# Reading a minibinder's interface with a pseudouridine synthase

The target is a pseudouridine synthase from Thermoprotei, possibly a single domain of it: MKEKASIEDLVRIERIINYQYGHNLGTKLLEIGSGDIYLVKSATGRLRYMYFRDYLIAVFRASDFSVLFTIRGAQVLKELVAFPHLRVVVENKVSKFIAEGRNVFAKHVIIVDLDLRAGDEVIVVNQRDDLLAVGKLVLSPFEIFSFRRGIAVKVRRGVGVDEVSEDSR

The starting binder has 64 residues and three helices: MSERAREFLQDNPAYWEQLKAIRREAVRKFREKQAEGMTDEDVDALFEEYMRNIEEMIDEAERQ

Predicted structure:
Amino acid sequence: MKEKASIEDLVRIERIINYQYGHNLGTKLLEIGSGDIYLVKSATGRLRYMYFRDYLIAVFRASDFSVLFTIRGAQVLKELVAFPHLRVVVENKVSKFIAEGRNVFAKHVIIVDLDLRAGDEVIVVNQRDDLLAVGKLVLSPFEIFSFRRGIAVKVRRGVGVDEVSEDSR
Amino acid sequence: MSERAREFLQDNPAYWEQLKAIRREAVRKFREKQAEGMTDEDVDALFEEYMRNIEEMIDEAERQ
């Protein structure tokens, strides 16, 4: 059952998101939505799910403390950080395939946030900054543009899919 | 990124800095135009210019 976030919970969430994503993202998110944040916690009090009103926007992974934004959460994030922060930008022509949840190959990437590192959670957009997917960057910016072959982003969920998949290849 | 550009950078990694400069200018233009109400045609032209600038960097490097 979701419950309204306490002030203490909001401070915790802000710090976790700022640490993981940078760009003051946690602070920005709470500036626009702190009064509408609801949480689901485990029996031991660990954060599990974050809602904006009735919309699930993030999942908290207990194993590594990762915050994994849903597609709805990523739409919000995209508006909070300037292009190309947190973004992997792909050619318009692959939009449908990525939106369906296929992985992003390096050859289709045309711009990437240079501050990203392999392992980071990222959003995938096309050339028009339309959200296509969320996922994990598996090549550094330099590797994306210098490698002949390889997956640049392991897609967790495409915008055209109803459920989250962590290893759906 | 074009296959030509990727192959060039693999063989000439020092050009990463020039590629980053071309990218920074494209990002600056994108942000400016986005704030002004950019059309799809404007976006397409911007990225065509970006890719052309990369090709020109390669052409110049190969003439040396």

On the target, the site centres on a strand, Ile110 to Val112, with Leu114 just beyond. Around it lie a short helix carrying Pro141, Phe142 and Phe145, the following loop with Arg148, and loops bearing Phe83 and Gln127 to Asp129.

All structures and outcomes here are computed, and none has been checked by experiment. Each candidate carries mutations in the binder and is compared with the incumbent, the best design so far, from which it is made.

## p.Arg6Phe, p.Val27Leu and p.Asp44Ser

Binder Arg6 hydrogen-bonds to the target backbone at Ile144, Phe147 and Arg148, Val27 touches target Pro84, and Asp44 pairs with target Arg128. Does predicted binding rise with Phe, Leu and Ser in their places?

No, it falls sharply, and the binder has no reliable placement. Lost polar anchors are a plausible cause, but the three mutations cannot be separated.

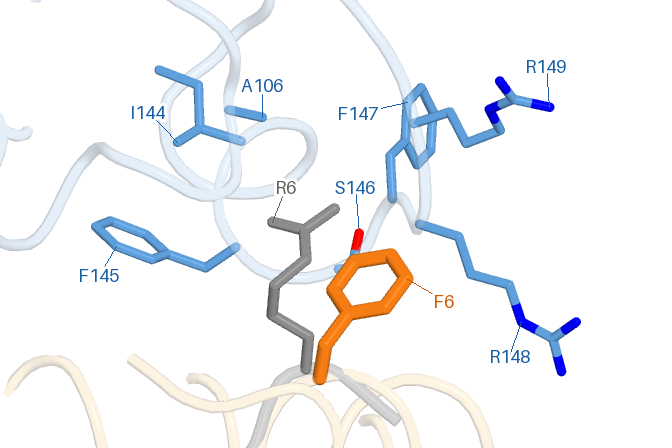
p.Arg6Phe, overlaid on the earlier pose near target Ile144 to Arg149, with the old side chain gray, the new one orange and the target blue. Throughout, dashed lines are the polar contacts of just the one model drawn; a bond that most other predictions lack is treated as absent in the text.

## p.Phe47Met

Binder Phe47 rests against target Ile110, Ile111 and Gln127. Would you expect methionine here to destabilise the complex?

Yes, the complex is likely much less stable, and no convincing arrangement emerges. Methionine is also hydrophobic, but its flexible chain probably cannot replace a broad, rigid ring against the isoleucines.

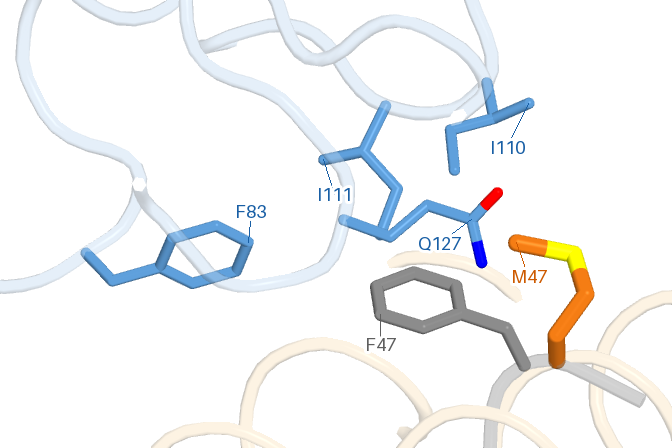
p.Phe47Met beside target Phe83, Ile110, Ile111 and Gln127.

## p.Asp40Tyr, p.Asp44Asn and p.Phe47Met

Binder Asp40 and Asp44 both form salt bridges with target Arg128, near Phe47 on the target strand. True or false: changing them to Tyr, Asn and Met would boost affinity?

False; predicted affinity drops steeply, leaving the docking uncertain. Both negative charges are gone, though p.Phe47Met alone could account for the loss.

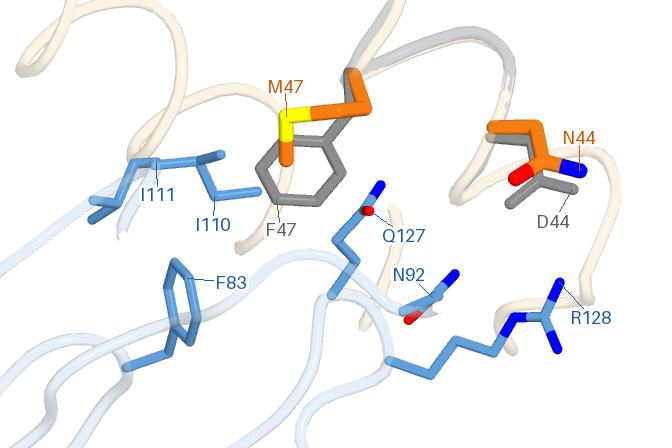
p.Phe47Met and p.Asp44Asn, overlaid on the earlier pose near target Ile110, Ile111, Gln127 and Arg128.

## p.Arg6Ile

Besides its hydrogen bonds, binder Arg6 lies against target Lys107, Phe147 and Arg148. Does modelled binding rise with isoleucine here?

No, it falls heavily, and the model cannot seat the binder with confidence. Arginine's long side chain can donate hydrogen bonds to backbone carbonyls at the end of the target's helix. Isoleucine has neither the reach nor the donors, which probably explains the loss.

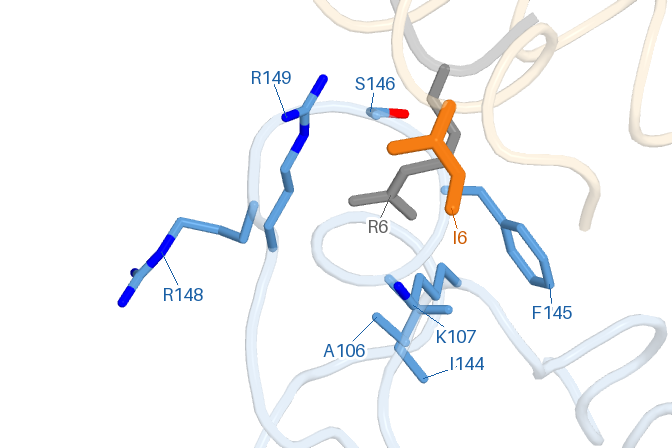
p.Arg6Ile near target Ala106, Lys107, Ile144 and Arg148.

## p.Phe30Val and p.Phe47Leu

Binder Phe30 meets target Phe83, while Phe47 covers target Ile110 and Ile111. Would you expect Val and Leu, respectively, to destabilise the complex?

Yes, predicted stability is far lower, with no dependable binding geometry. Smaller aliphatic side chains may leave these surfaces poorly covered, though neither mutation can be singled out.

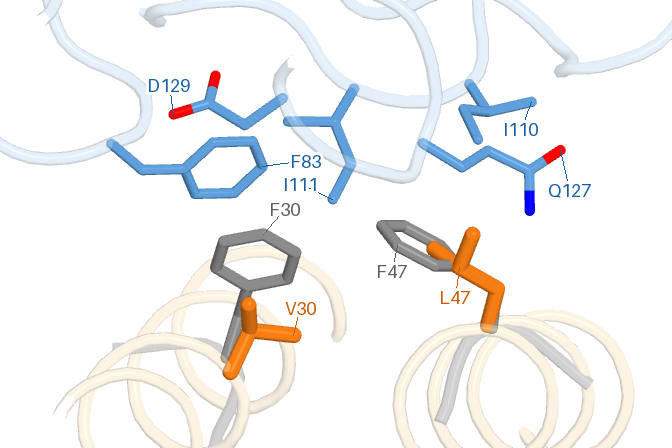
p.Phe47Leu and p.Phe30Val, overlaid on the earlier pose near target Phe83, Ile110, Ile111 and Asp129.

## p.Pro13Leu, p.Lys20Leu and p.Arg23Tyr

Binder Pro13 touches target Phe142, Lys20 touches target Leu114, and Arg23 hydrogen-bonds to the backbone of target Val112. True or false: Leu, Leu and Tyr here would boost affinity?

False; computed affinity goes far down. Tyr23 keeps the arginine's contacts, but Leu13 has no lasting partner and Leu20 only grazes target Leu114. The binder shifts, losing the bonds from Met1 to target Val109 and from Arg6 to target Ile144. The damage may therefore come from displacing the binder as a whole.

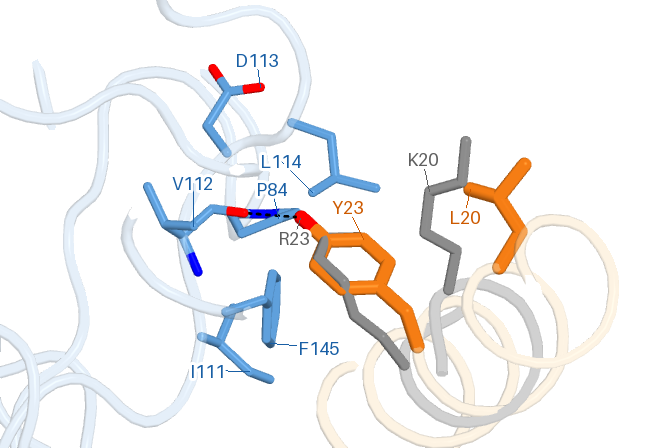
p.Arg23Tyr and p.Lys20Leu near target Ile111, Val112 and Leu114.

## p.Leu19Phe

Binder Leu19 only just reaches target Phe145. Does predicted binding rise with phenylalanine here?

Yes, it rises, and this candidate becomes the incumbent. Phe19 settles against target Phe145, probably because the larger ring closes a gap. Elsewhere, binder Phe30 and Gln34 reach target Asp129 and Met51 reaches target Ile110, while Pro13 loses target Phe142 and Trp16 loses target Leu114.

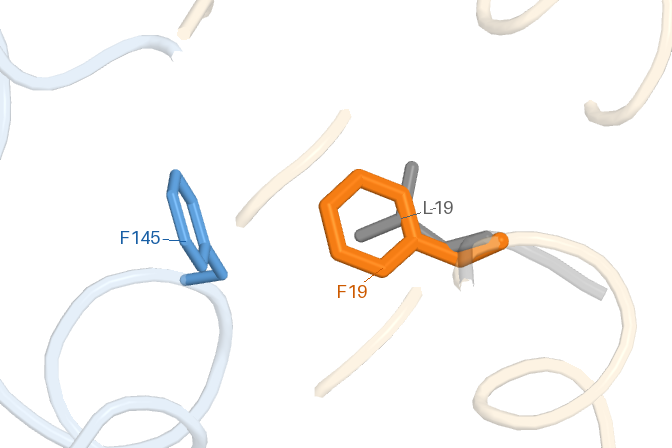
p.Leu19Phe beside target Phe145.

## p.Met1Trp, p.Arg6Leu and p.Lys20Leu

Binder Met1 makes backbone hydrogen bonds with target Lys107 and Val109 and touches target Phe145. Arg6 bonds to target Ile144 and Arg148, and Lys20 lies on target Leu114. Would you expect Trp, Leu and Leu to destabilise the complex?

Yes, the complex is likely destabilised severely, and the binder's position becomes uncertain. Losing Arg6 is a sufficient explanation, so little can be concluded about the other mutations.

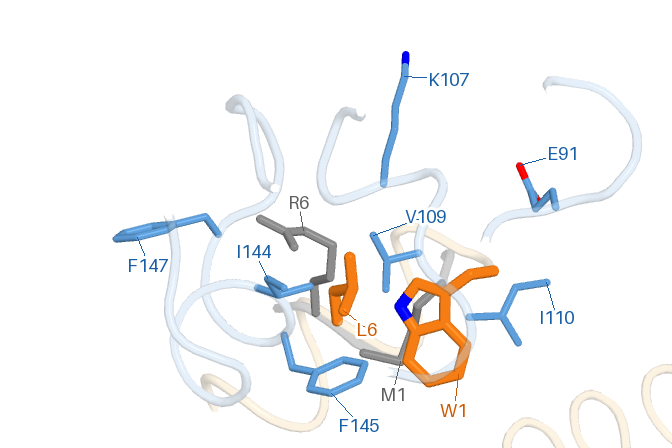
p.Met1Trp and p.Arg6Leu near target Lys107, Val109, Ile144 and Phe145.

## p.Glu3Asn, p.Leu9Ile and p.Arg31Phe

Binder Glu3 has no regular target partner, Leu9 brushes target Phe145 and Ser146, and Arg31 hydrogen-bonds to the backbone of target Phe83. True or false: Asn, Ile and Phe here would boost affinity?

False; predicted affinity plunges, and no trustworthy complex appears. A phenyl ring cannot supply Arg31's hydrogen bond, although the changes in the first helix may also contribute.

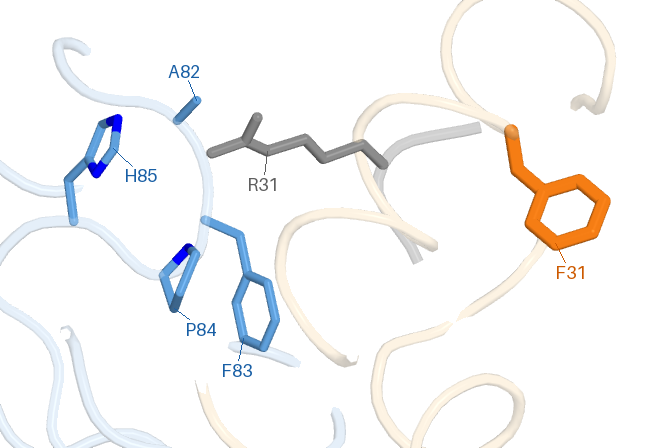
p.Arg31Phe, overlaid on the earlier pose near target Ala82 to His85.

## p.Gln10Gly and p.Asp11Glu

Binder Gln10 leans on target Ser146, while Asp11 makes no consistent contact. Does modelled binding rise with Gly and Glu in their places?

No, it falls a long way, and the docking is unresolved. These modest contacts do not explain so large a loss, and the pair does not reveal which mutation matters.

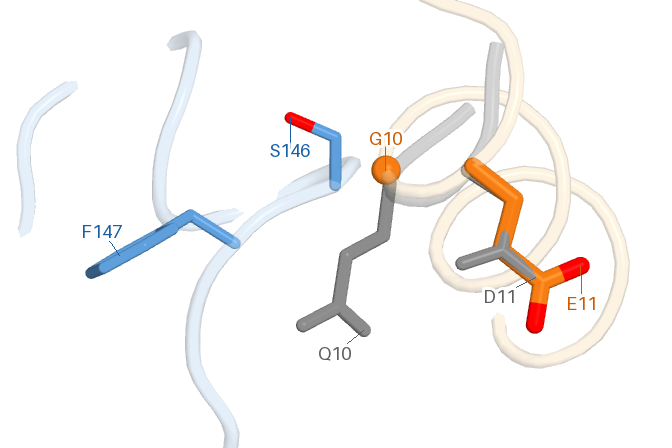
p.Gln10Gly and p.Asp11Glu, overlaid on the earlier pose near target Ser146 and Phe147.

## p.Asp40Leu

Binder Asp40 both touches target Arg128 and forms a salt bridge with it. Would you expect leucine, of similar shape, to destabilise the complex?

Yes, predicted stability drops substantially. Leu40 still touches target Arg128, and binder Arg6 gains contact with target Lys107, but the salt bridge is gone. The negative charge appears to be what counts here.

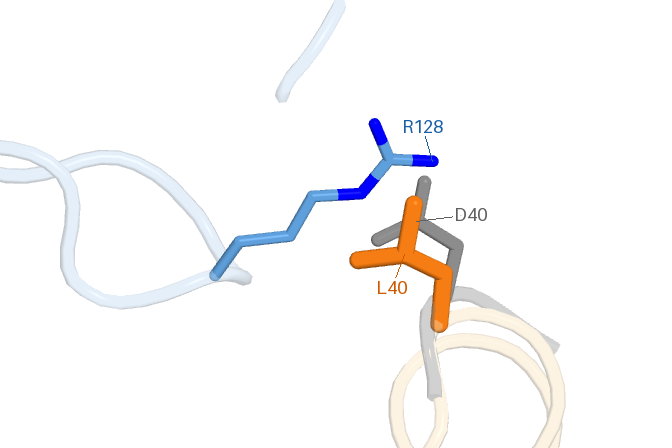
p.Asp40Leu beside target Arg128.

## p.Gln10Leu

Binder Gln10 sits against target Ser146. True or false: leucine here would boost affinity?

False; predicted affinity stays about level, and the incumbent remains. Leu10 keeps the contact, and binder Arg6 adds one with target Phe145. The glutamine's amide seems dispensable.

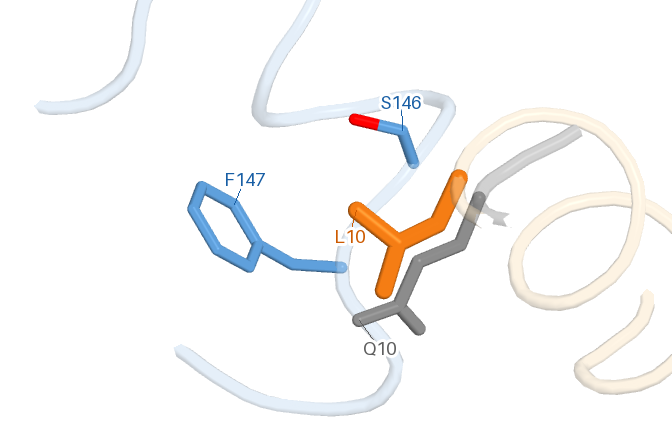
p.Gln10Leu beside target Ser146 and Phe147.

## p.Arg6Val, p.Phe19Arg and p.Arg31Lys

Binder Arg6 bonds to the target backbone at Ile144 and Arg148, Phe19 lies on target Phe145, and Arg31 bonds to the backbone of target Phe83. Does computed binding rise with Val, Arg and Lys?

No, it falls drastically, and the binder finds no definite position. Valine lacks Arg6's donors, and Arg19 brings a charge to a hydrophobic contact. Either could hurt, masking whether lysine can serve at position 31.

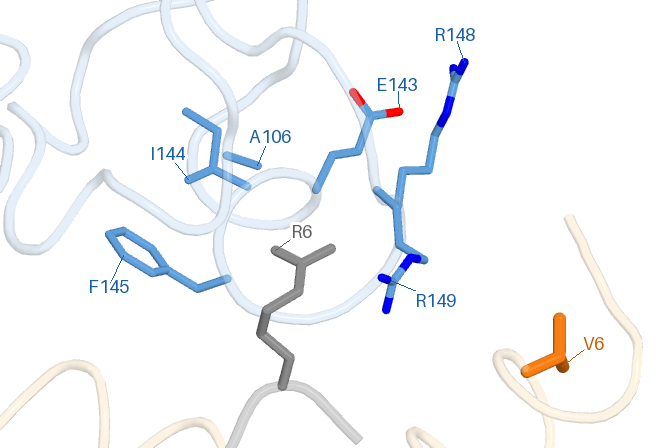
p.Arg6Val, overlaid on the earlier pose near target Ala106, Ile144, Phe145 and Arg148.

## p.Trp16Phe, p.Phe19Leu and p.Arg23Gln

Binder Trp16 covers target Pro141, Phe142 and Phe145, and Phe19 also meets target Phe145. Arg23 touches target Leu114 and bonds to the backbone of target Val112. Would you expect Phe, Leu and Gln to destabilise the complex?

No, the complex is likely stabilised, and this candidate takes over as incumbent. On the target, Phe16 keeps Pro141 and Phe142, Leu19 holds Phe145, and Gln23 retains the arginine's contacts while adding Ile111. Binder Pro13 regains target Phe142 and Arg31 bonds to target His85, though the contacts with target Asp129 lapse. Smaller side chains may let the second helix fit more snugly, but the credit belongs to the set.

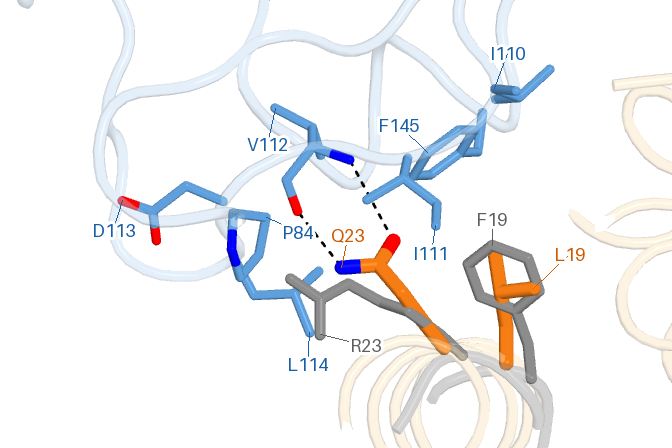
p.Arg23Gln and p.Phe19Leu near target Ile111, Val112, Leu114 and Phe145.

## p.Tyr50Val

Binder Tyr50 hydrogen-bonds to the backbone of target Ile110 and touches target Ile111. True or false: valine here would boost affinity?

False; predicted affinity is much lower. Val50 holds no stable contact, presumably because it is too short and lacks a hydroxyl. Binder Met1 also loses its bond to target Val109, and Arg6 its contact with target Ala106.

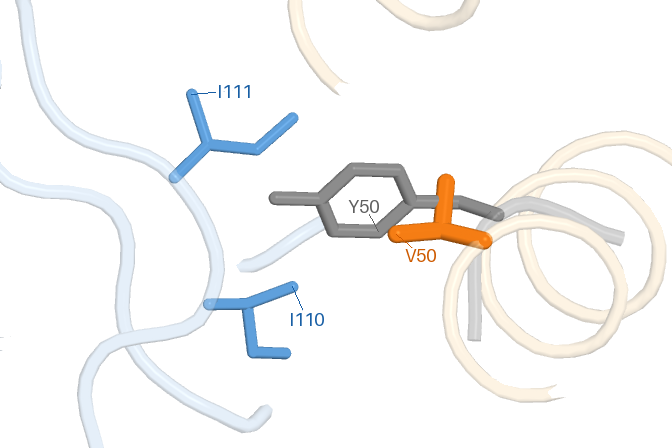
p.Tyr50Val beside target Ile110 and Ile111.

## p.Phe47Tyr

Binder Phe47 still lies across target Ile110, Ile111 and Gln127. Does predicted binding rise with tyrosine?

No, it stays essentially flat, so the incumbent stands. Tyr47 keeps the same partners, and binder Tyr50 adds packing against target Ile110. Set beside methionine, this suggests that the ring matters and the hydroxyl is merely tolerated.

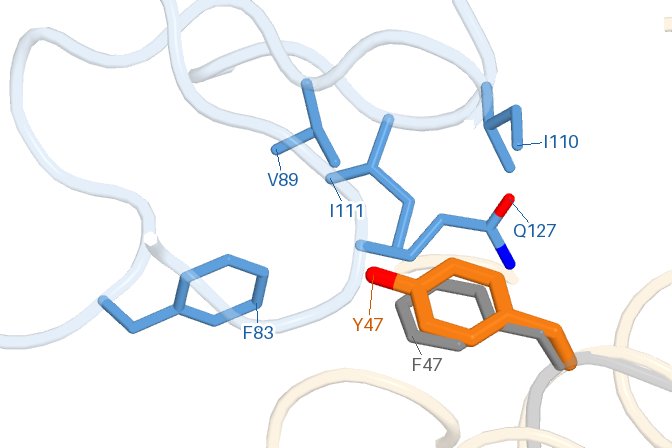
p.Phe47Tyr near target Phe83, Ile110, Ile111 and Gln127.

## p.Pro13Ile

Binder Pro13, at the start of the second helix, rests on target Phe142. Would you expect isoleucine to destabilise the complex?

Yes, modelled stability falls greatly. Ile13 hardly reaches target Phe142. Binder Asn12 picks up that residue and Phe16 gains target Leu114, but Met1 loses target Val109 and Phe145, and Arg6 loses a bond to target Ala106. Met1 also came loose in the candidate with Leu13, so proline may fix the turn that positions the first helix.

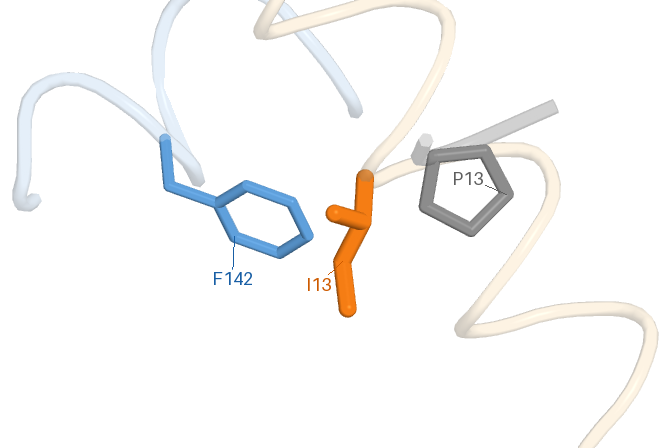
p.Pro13Ile beside target Phe142.

## p.Gln10Gly and p.Leu19Phe

Binder Gln10 now only skims target Ser146 and Arg148, while Leu19 touches target Phe145. True or false: Gly and Phe here would boost affinity?

True, predicted affinity goes up, giving a new incumbent. Gly10 stays in light contact with target Ser146, and Phe19 lies on target Phe145. Binder Phe16, Val27 and Phe30 gain target Phe145, Ile111 and Asp129, respectively. Phe19 is the likelier contributor, having helped alone before. Glycine is evidently acceptable in this setting, despite the earlier result alongside p.Asp11Glu.

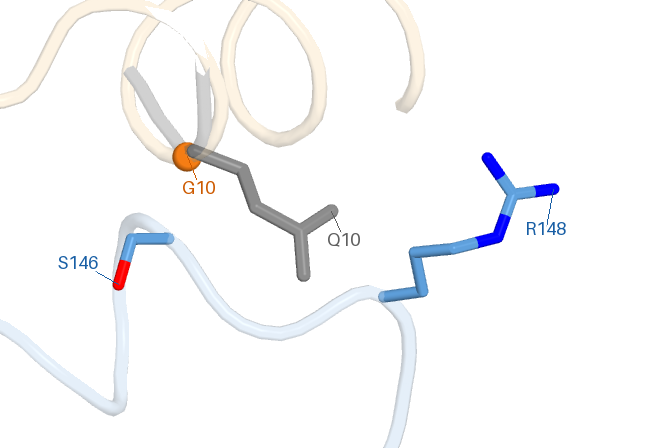
p.Gln10Gly near target Ser146 and Arg148.

## p.Arg24Ile

Binder Arg24 touches target Leu114. Does computed binding rise with isoleucine?

No, it stays about the same, and the incumbent is kept. Ile24 makes the same contact, suggesting that the arginine's charge contributes little here.

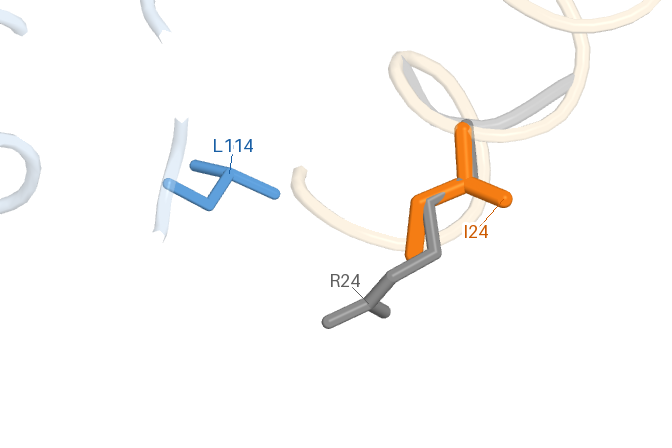
p.Arg24Ile beside target Leu114.

## What the target wants

The best design overall carries p.Gln10Gly, p.Trp16Phe, p.Leu19Phe and p.Arg23Gln: MSERAREFLGDNPAYFEQFKAIQREAVRKFREKQAEGMTDEDVDALFEEYMRNIEEMIDEAERQ

Its interface is confidently modelled, and its predicted binding is far better than that of the starting design.

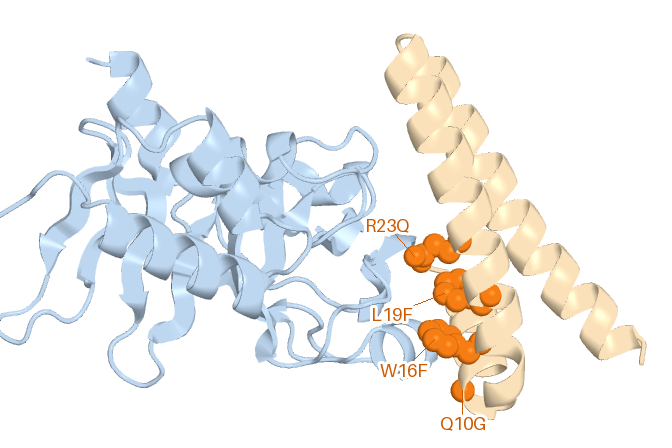
The final complex, with the target pale blue, the binder pale orange and the side chains that differ from the start as orange spheres.

The predictions favor a hydrophobic centre held in place by specific polar contacts. Binder position 47 needs an aromatic ring, Phe or Tyr, over target Ile110 and Ile111. Phenylalanines at binder positions 16 and 19 suit the patch formed by target Pro141, Phe142 and Phe145, with the clearest evidence for Phe19.

Among the polar contacts, the predictions favor binder Arg6 for the target backbone around Ile144 to Arg148, Tyr50 for the backbone of target Ile110, and a negative charge at position 40 for target Arg128. Binder Pro13 appears to keep the first helix in position. Gln23 serves well against target Val112, and Phe30 and Arg31 are worth retaining beside target Phe83, though none of these is tested alone. Binder positions 10 and 24 allow more freedom.

The changes to avoid, on these predictions, are replacing a polar anchor with a hydrophobic side chain, trading the rings at binder positions 47 and 50 for aliphatic chains, and removing the proline.